# Antibody Fv variants against Wigglesworthia IspD

A lone tyrosine, set among lysines and isoleucines, marked the modelled site on 2-C-methyl-D-erythritol 4-phosphate cytidylyltransferase (IspD) from Wigglesworthia glossinidia brevipalpis. All structures and binding outcomes here were computed, not measured.

Target sequence: MINHPEIIVIFPAAGIGKRMGYKYPKQYIKIKNKTILEHSISLFIDKIYVKKILIAINKKDYWFNKLSILKNKKINIVIGGKSRTESVISALKFVSKVDWVLVHDAVRPCLHKNDLNKLLKVINISPFGAILAAPIYDTVKKSYGNFISHTIKRNKLWRALTPQLFNLKILINCLKIITSKGEIITDESSALEKCGYKLNLVHGRSDNIKITYPEDLNFANFFINNIKE

Starting Fv: VH: QVQLVQSGAEVKKPGSSVKVSCKASGGYFSDYAMHWVRQAPGQGLEWIGYILPLFGTADYNQKFKDKATITADESTNTAYMELSSLRSEDTAVYYCARQSWRGMMWLFDYWGQGTLVTVSS VL: DIQMTQSPSTLSASVGDRVTITCSASSSISNMHWYQQKPGKAPKLLIYAASSLESGVPARFSGSGSGTEFTLTISSLQPDDFATYYCQQHNSTPYTFGQGTKVEVK

Co-folded model of the target and the binder:
């Protein structure tokens, strides 16, 4: 008998990484002899409350099968779709017998255990879920073409990070509603927002970066060195 | 690097209770299961149960579910096991052990030094 | 419940001897470990995943086996190796140990 929550973690990893300029998906670039994808997954492998890890890959992914992490029995592959949302939906088809899911970016290799633990404590206080987020420190400008339209007041503004924690049934329902309307979303939390659900905002570290541009590799290399417990 | 330090030996009368502590240092506490294992004099090792401090949830070997209560305090990185309605057959050394992931398997890599609980009239 | 049965219960040996301890599981397991315990001390992880040596364990220790049958071998017994050895399954709760094998001076 298990008395703790059981959680399934979803990694949408079907993207091709055009902004990095590489000929192969950016999640397979190596830092310290492990791929970015492997770094992003590694924090979740040794958690007793993680029942399964679902990785949504491109149907023409030729790199995943070379990873030693495939030998881990927690790791399962699904074929993702053309969008992040389609990839998460594809993975959700294989999720059962849990109340909670985490969605984590395949290219966020710098997550700290304390941030993950803070996020997961929301299970005890919310029926809906939460996201990790960090404050915005720079002035934010809205554009009109190539011109500044105006400054957006940055107090109460946050950068959305991952992991994001969701009630399973609510996430599935919200994603169905959003896709039936043809709406485009950039993260899963916005599907719940559009359905009227209140999500908690959990203050995470600013060094939980998403590798987007080539220069982010140097930052990730530095931050990975400083995560060790 | 990880160290588990347990509370000292206890001598108890039948019918009383005892609370043994296990303080962790040198690593994370909340997201690792802390287990309790006993060893009666001259006997082997017997698993009692564990707690996952992150959620405050415990699970027990059926043999011990009415004997042992396992708790944790995240603020002090300390796990506790309380034994109730003590009898002479509860005399044993009680160990805490941390569950860890190695080689794609779960195991007990760090153990406390043990706490002798003696139950005698 | 998965029962772990060790053989022998006690083994008398001399320094330099090859020592072999066997462990049988009542059903097939993959998550199996060996621990060493000296008098008055906590158990110490020796071999994990049936055959992998824990850091700091001398190379004279080795483990083998799969499924239901497992073996711990000490190739040339040293004075520090007189202890009790336990196999343990971590496959499913309740987690269980073998009854132990005491290796003592001949």

The prefixes H: and L: mark the binder's heavy and light chains, and residues without a prefix belong to the target. Numbering is sequential along each chain. Each trial edited the best design so far, the incumbent, and was compared with it.

## Trial 1: H:Tyr28→Trp and H:Trp101→His

These edits enlarged a ring in CDR-H1 and shrank one in CDR-H3. The starting design had no reliable pose, so neither old residue had assignable contacts. In this variant, predicted recognition of the target was about the same, and the start remained the incumbent.

H:His101 lay against Asp46 and hydrogen-bonded to it, while H:Trp28 only grazed Lys113. These contacts brought no clear net gain.

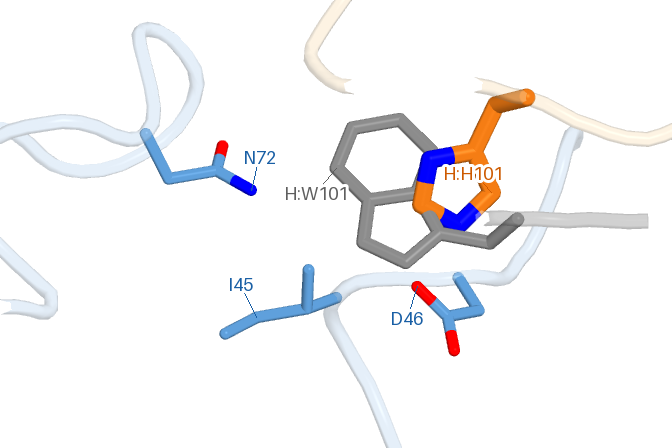
H:Trp101→His near Ile45, Asp46 and Asn72, with the old side chain in gray, the new one in orange and target residues in blue. In every panel, a dashed line is a polar contact in that particular model; only those that persist from model to model count as bonds in the text.

## Trial 2: H:Trp101→Val

The same tryptophan, its contacts unknown, gave way to a small branched side chain. The edit produced weaker predicted binding and was dropped.

The variant could not be placed reliably either. Since histidine had been tolerated, this position may have preferred a ring or a polar group, both of which valine lacks.

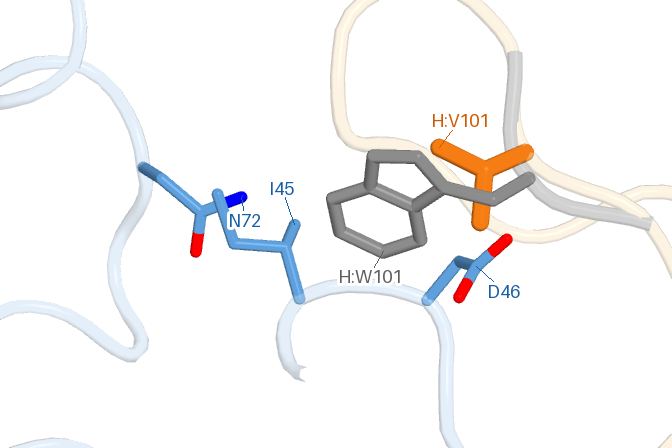
H:Trp101→Val near Ile45, Asp46 and Asn72.

## Trial 3: H:Leu52→Ile, H:Trp101→Tyr and L:Thr93→Tyr

CDR-H2, CDR-H3 and CDR-L3 each took one edit, again with no earlier contacts for comparison. The variant was predicted to enhance affinity and became the incumbent.

H:Ile52 packed against His4 and Ile48, and L:Tyr93 against Ile2. H:Tyr101 rested on Ile45, Asp46 and Asn72, hydrogen-bonding to the last. A ring with a polar tip plausibly suited that mixed patch, although the gain could not be assigned to any one edit.

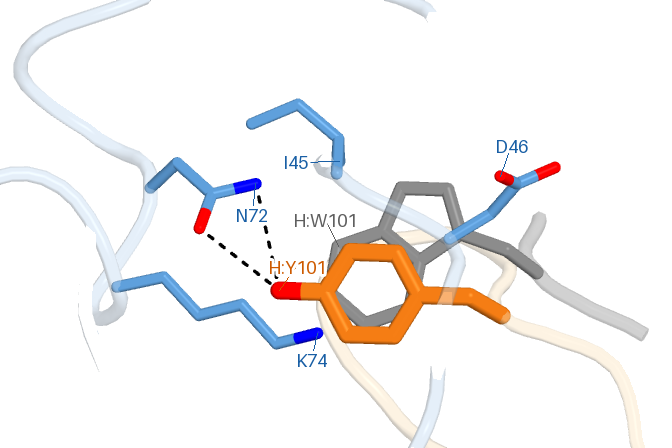
H:Trp101→Tyr with Ile45, Asp46, Asn72 and Lys74.

## Trial 4: H:Ile52→Phe

Phenylalanine replaced the isoleucine lying against His4 and Ile48. The effect on predicted binding was a large reduction, and the incumbent stood.

No dependable pose remained. The rigid ring was probably too bulky for the space that isoleucine had filled.

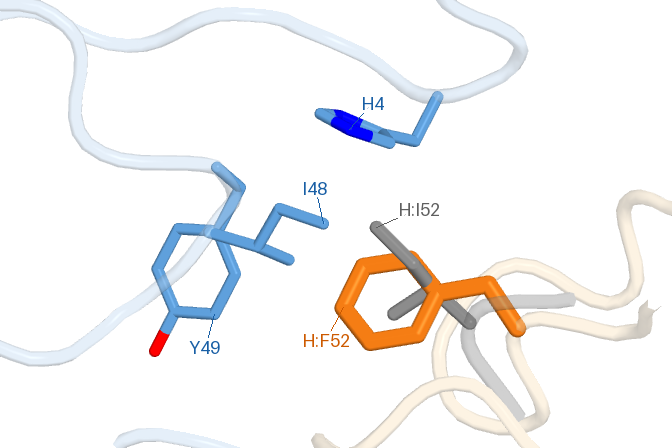
H:Ile52→Phe beside His4, Ile48 and Tyr49.

## Trial 5: H:Gln99→Lys, H:Tyr101→Trp and L:Tyr93→Thr

H:Gln99 in CDR-H3 had only brushed Ile48. The other edits restored starting residues, removing H:Tyr101 from Ile45, Asp46 and Asn72, and L:Tyr93 from Ile2. In this variant, modelled recognition was far poorer, and none of the edits was kept.

The Fv no longer had a convincing placement. Losing the tyrosines, adding positive charge near a lysine-rich site, or both could have been responsible.

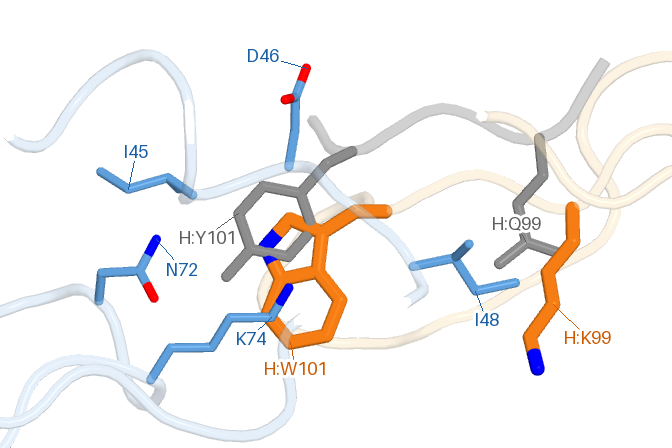
H:Tyr101→Trp and H:Gln99→Lys with Ile45, Asp46, Ile48, Asn72 and Lys74.

## Trial 6: H:Gln99→Arg and L:Tyr93→Thr

Arginine replaced the glutamine near Ile48, and threonine replaced the light-chain tyrosine on Ile2. The pair produced much weaker predicted binding and was discarded.

The pose was uncertain even with H:Tyr101 present. This trial and the previous one both combined a cation at H:99 with removal of L:Tyr93, so those two possible causes could not be separated.

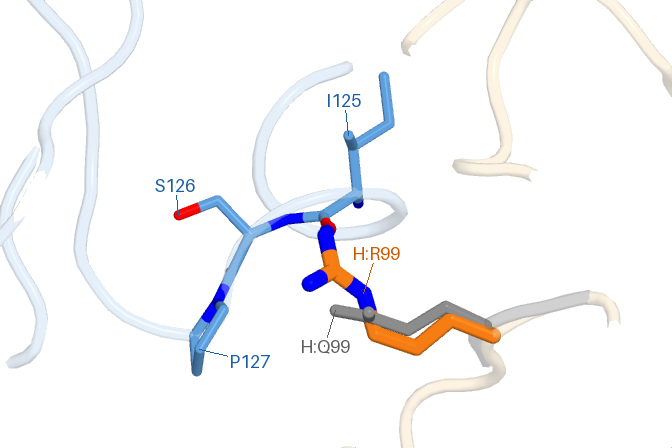
H:Gln99→Arg with Ile125, Ser126 and Pro127, the old binder superposed on the new pose.

## Trial 7: H:Leu54→Phe

This CDR-H2 leucine had nestled among Tyr49 and the helical residues Asn117, Leu120 and Lys121. The phenylalanine variant was predicted to lower affinity sharply, so leucine stayed.

No trustworthy contacts emerged. As at H:52, hydrophobicity alone seemed insufficient, and a larger, flat side chain may have fitted poorly.

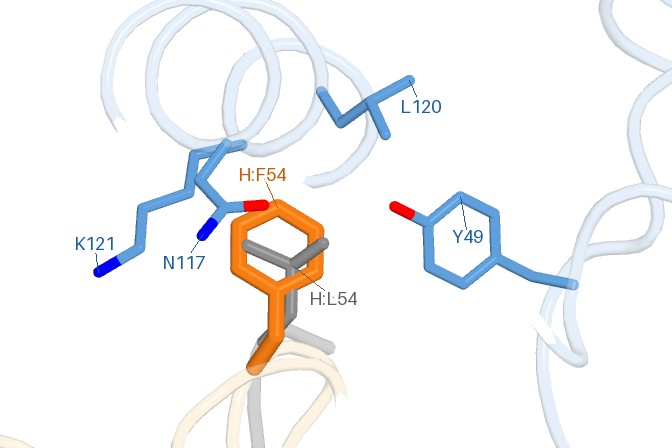
H:Leu54→Phe among Tyr49, Asn117, Leu120 and Lys121.

## Trial 8: H:Met105→Glu

A CDR-H3 methionine with no consistent target contact became an acid. The effect on computed binding was an improvement, and the variant became the incumbent.

H:Glu105 formed a salt bridge with Lys73, while L:Tyr93 lost its contact with Ile2. Giving an idle position a charge complementary to the target was the likely benefit.

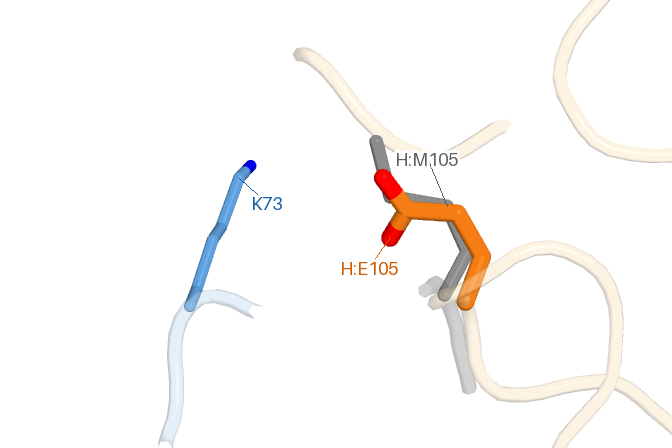
H:Met105→Glu beside Lys73.

## Trial 9: H:Phe55→Met

The ring of H:Phe55 in CDR-H2 had sat against Pro5, Tyr49 and Leu120. In the methionine variant, predicted recognition was far poorer, and the incumbent was retained.

The model gave no reliable pose. Flexible methionine probably could not reproduce the broad face that phenylalanine offered this hydrophobic cluster.

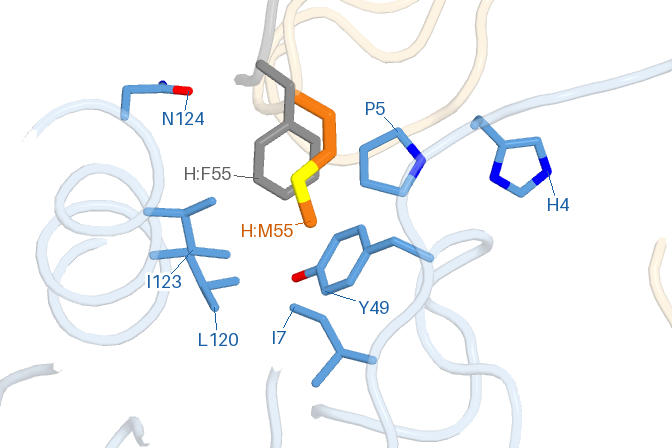
H:Phe55→Met with surrounding target residues, including Pro5, Tyr49 and Leu120.

## Trial 10: H:Phe55→Tyr and H:Trp106→Met

The ring on Pro5, Tyr49 and Leu120 gained a hydroxyl, and methionine replaced the CDR-H3 tryptophan covering Asp46, Lys47 and Ile48. Together the edits produced much weaker modelled binding, and neither was carried forward.

The placement again became uncertain. Burying a hydroxyl at H:55 or losing the ring at H:106 could each have been costly.

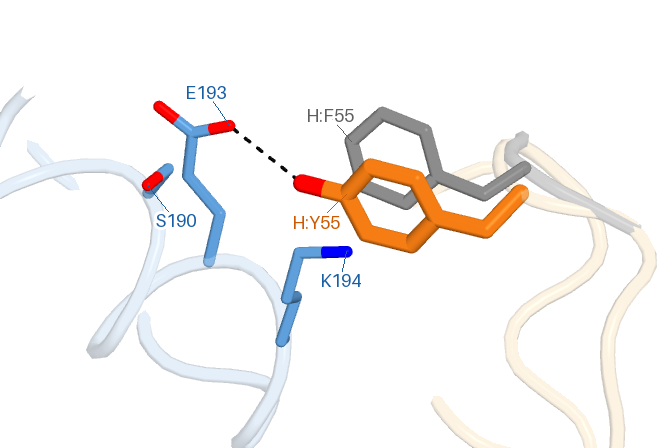
H:Phe55→Tyr with Ser190, Glu193 and Lys194, the old binder superposed on the new pose.

## Trial 11: H:Glu105→Leu

Leucine replaced the glutamate paired with Lys73. The variant was predicted to be strongly affinity-lowering, so glutamate stayed.

Leucine could not form the salt bridge, and no credible pose remained. Uncharged methionine had supported a pose earlier, however, so leucine's branched shape may have added a penalty of its own.

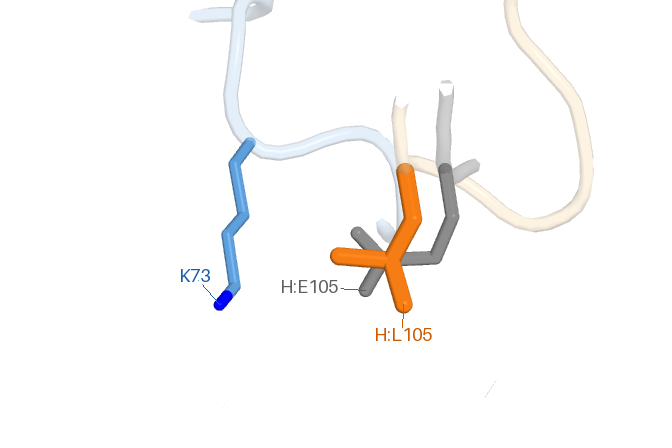
H:Glu105→Leu beside Lys73.

## Trial 12: H:Tyr32→His and H:Trp106→Phe

H:Tyr32 in CDR-H1 had hydrogen-bonded to Lys113, and H:Trp106 had covered Asp46, Lys47 and Ile48. The effect on predicted binding was roughly neutral, leaving the incumbent in place.

H:His32 kept the hydrogen bond, and H:Phe106 kept the same packing partners. Elsewhere, H:Tyr28 met Asn114 and L:Tyr93 returned to Ile2. The smaller rings apparently did much the same work as the old ones.

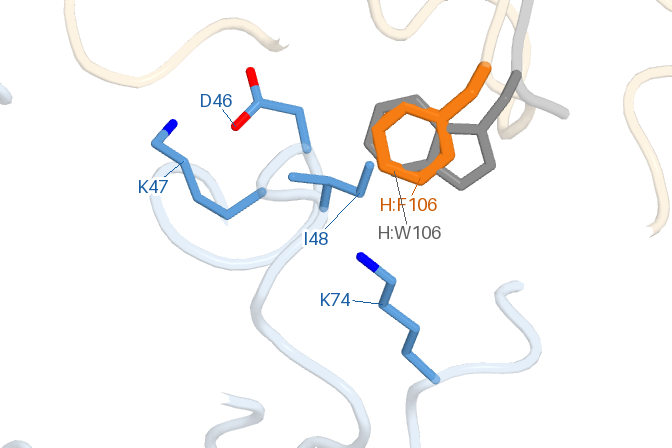
H:Trp106→Phe with Asp46, Lys47, Ile48 and Lys74.

## Trial 13: H:Met104→Trp and H:Trp106→Tyr

In CDR-H3, H:Met104 had touched Lys71 and Asn72, while H:Trp106 lay over Asp46, Lys47 and Ile48. The variant was predicted to be affinity-enhancing and became the incumbent.

H:Trp104 kept methionine's partners and also reached Ser68 and Ile69. H:Tyr106 packed against Asp46, Ile48 and Lys74, with hydrogen bonds to Lys74 and to the backbone of Lys47 and Ile48. L:Tyr93 regained Ile2. Wider packing and new hydrogen bonds could both have helped, but neither edit was tested alone.

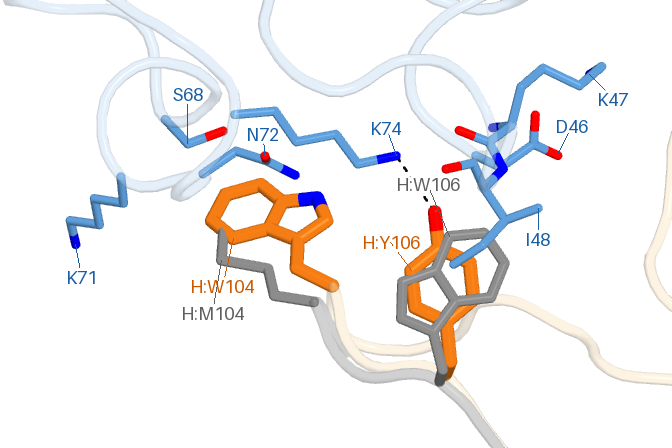
H:Met104→Trp and H:Trp106→Tyr with Asp46, Lys47, Ile48, Ser68, Lys71, Asn72 and Lys74.

## Trial 14: H:Tyr28→Trp, H:Thr57→Gln and H:Trp104→Glu

H:Tyr28 had rested on Lys113, H:Thr57 in CDR-H2 on Asn3 and His4, and H:Trp104 on Ser68, Ile69, Lys71 and Asn72. The edits produced weaker predicted binding and were not kept.

H:Trp28 only skimmed Lys113, and H:Gln57 retained just Asn3. H:Glu104 touched only Asn72, hydrogen-bonding to its backbone. H:Asp31 stopped packing against Lys113, and H:Tyr106 lost its Lys74 packing and its bond to the Ile48 backbone. These losses probably outweighed a new hydrogen bond from the H:Gly27 backbone to Lys113 and a new contact between H:Phe55 and His4.

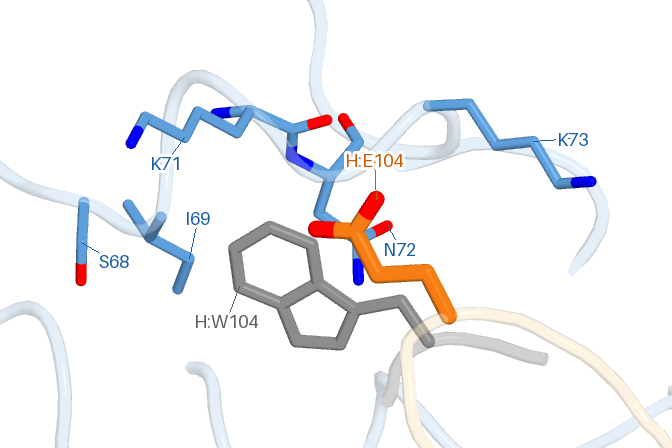
H:Trp104→Glu with Ser68, Ile69, Lys71, Asn72 and Lys73.

## The final design

The best design came from trial 13 and carried H:Leu52→Ile, H:Trp101→Tyr, H:Met104→Trp, H:Met105→Glu, H:Trp106→Tyr and L:Thr93→Tyr. Its predicted binding was far better than the start's, and its interface was modelled with moderate confidence.

Final Fv: VH: QVQLVQSGAEVKKPGSSVKVSCKASGGYFSDYAMHWVRQAPGQGLEWIGYIIPLFGTADYNQKFKDKATITADESTNTAYMELSSLRSEDTAVYYCARQSYRGWEYLFDYWGQGTLVTVSS VL: DIQMTQSPSTLSASVGDRVTITCSASSSISNMHWYQQKPGKAPKLLIYAASSLESGVPARFSGSGSGTEFTLTISSLQPDDFATYYCQQHNSYPYTFGQGTKVEVK

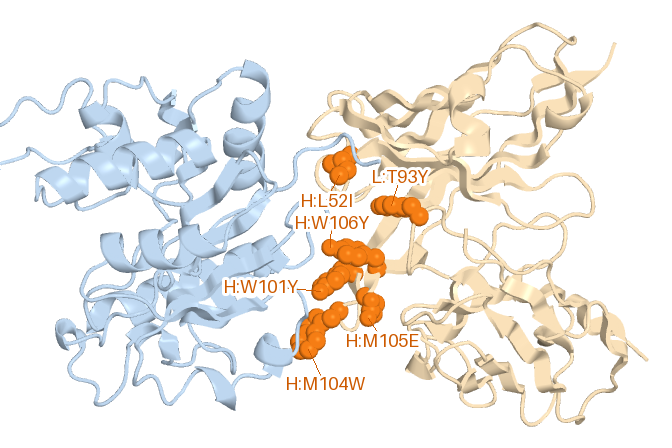
The final complex, with the target in pale blue, the binder in pale orange and side chains that differ from the start as orange spheres.

## What the predictions favored

The heavy chain carried most of the interface. In CDR-H2, the predictions favored closely fitted hydrophobic residues around Tyr49: aliphatic H:Ile52 and H:Leu54, and aromatic H:Phe55. In CDR-H3, they favored an acid at H:105 facing Lys73. They also favored tyrosines able to pack and hydrogen-bond at H:101 and H:106, and a broad ring at H:104, although these arrived in combined edits.

Around this core, H:Asp31 formed salt bridges with Lys47 and Lys113, as did framework H:Glu74 with Lys121. H:Tyr50, H:Thr57, H:Asp59 and L:Tyr93 met the target's N-terminal loop. None of these was tested alone.

The clearest things to avoid were phenylalanine at H:52 or H:54, methionine at H:55, valine at H:101 and leucine at H:105. With less certainty, because they came in combinations, the predictions also disfavored a cation at H:99, threonine at L:93, tyrosine at H:55, and loss of the ring at H:104 or H:106.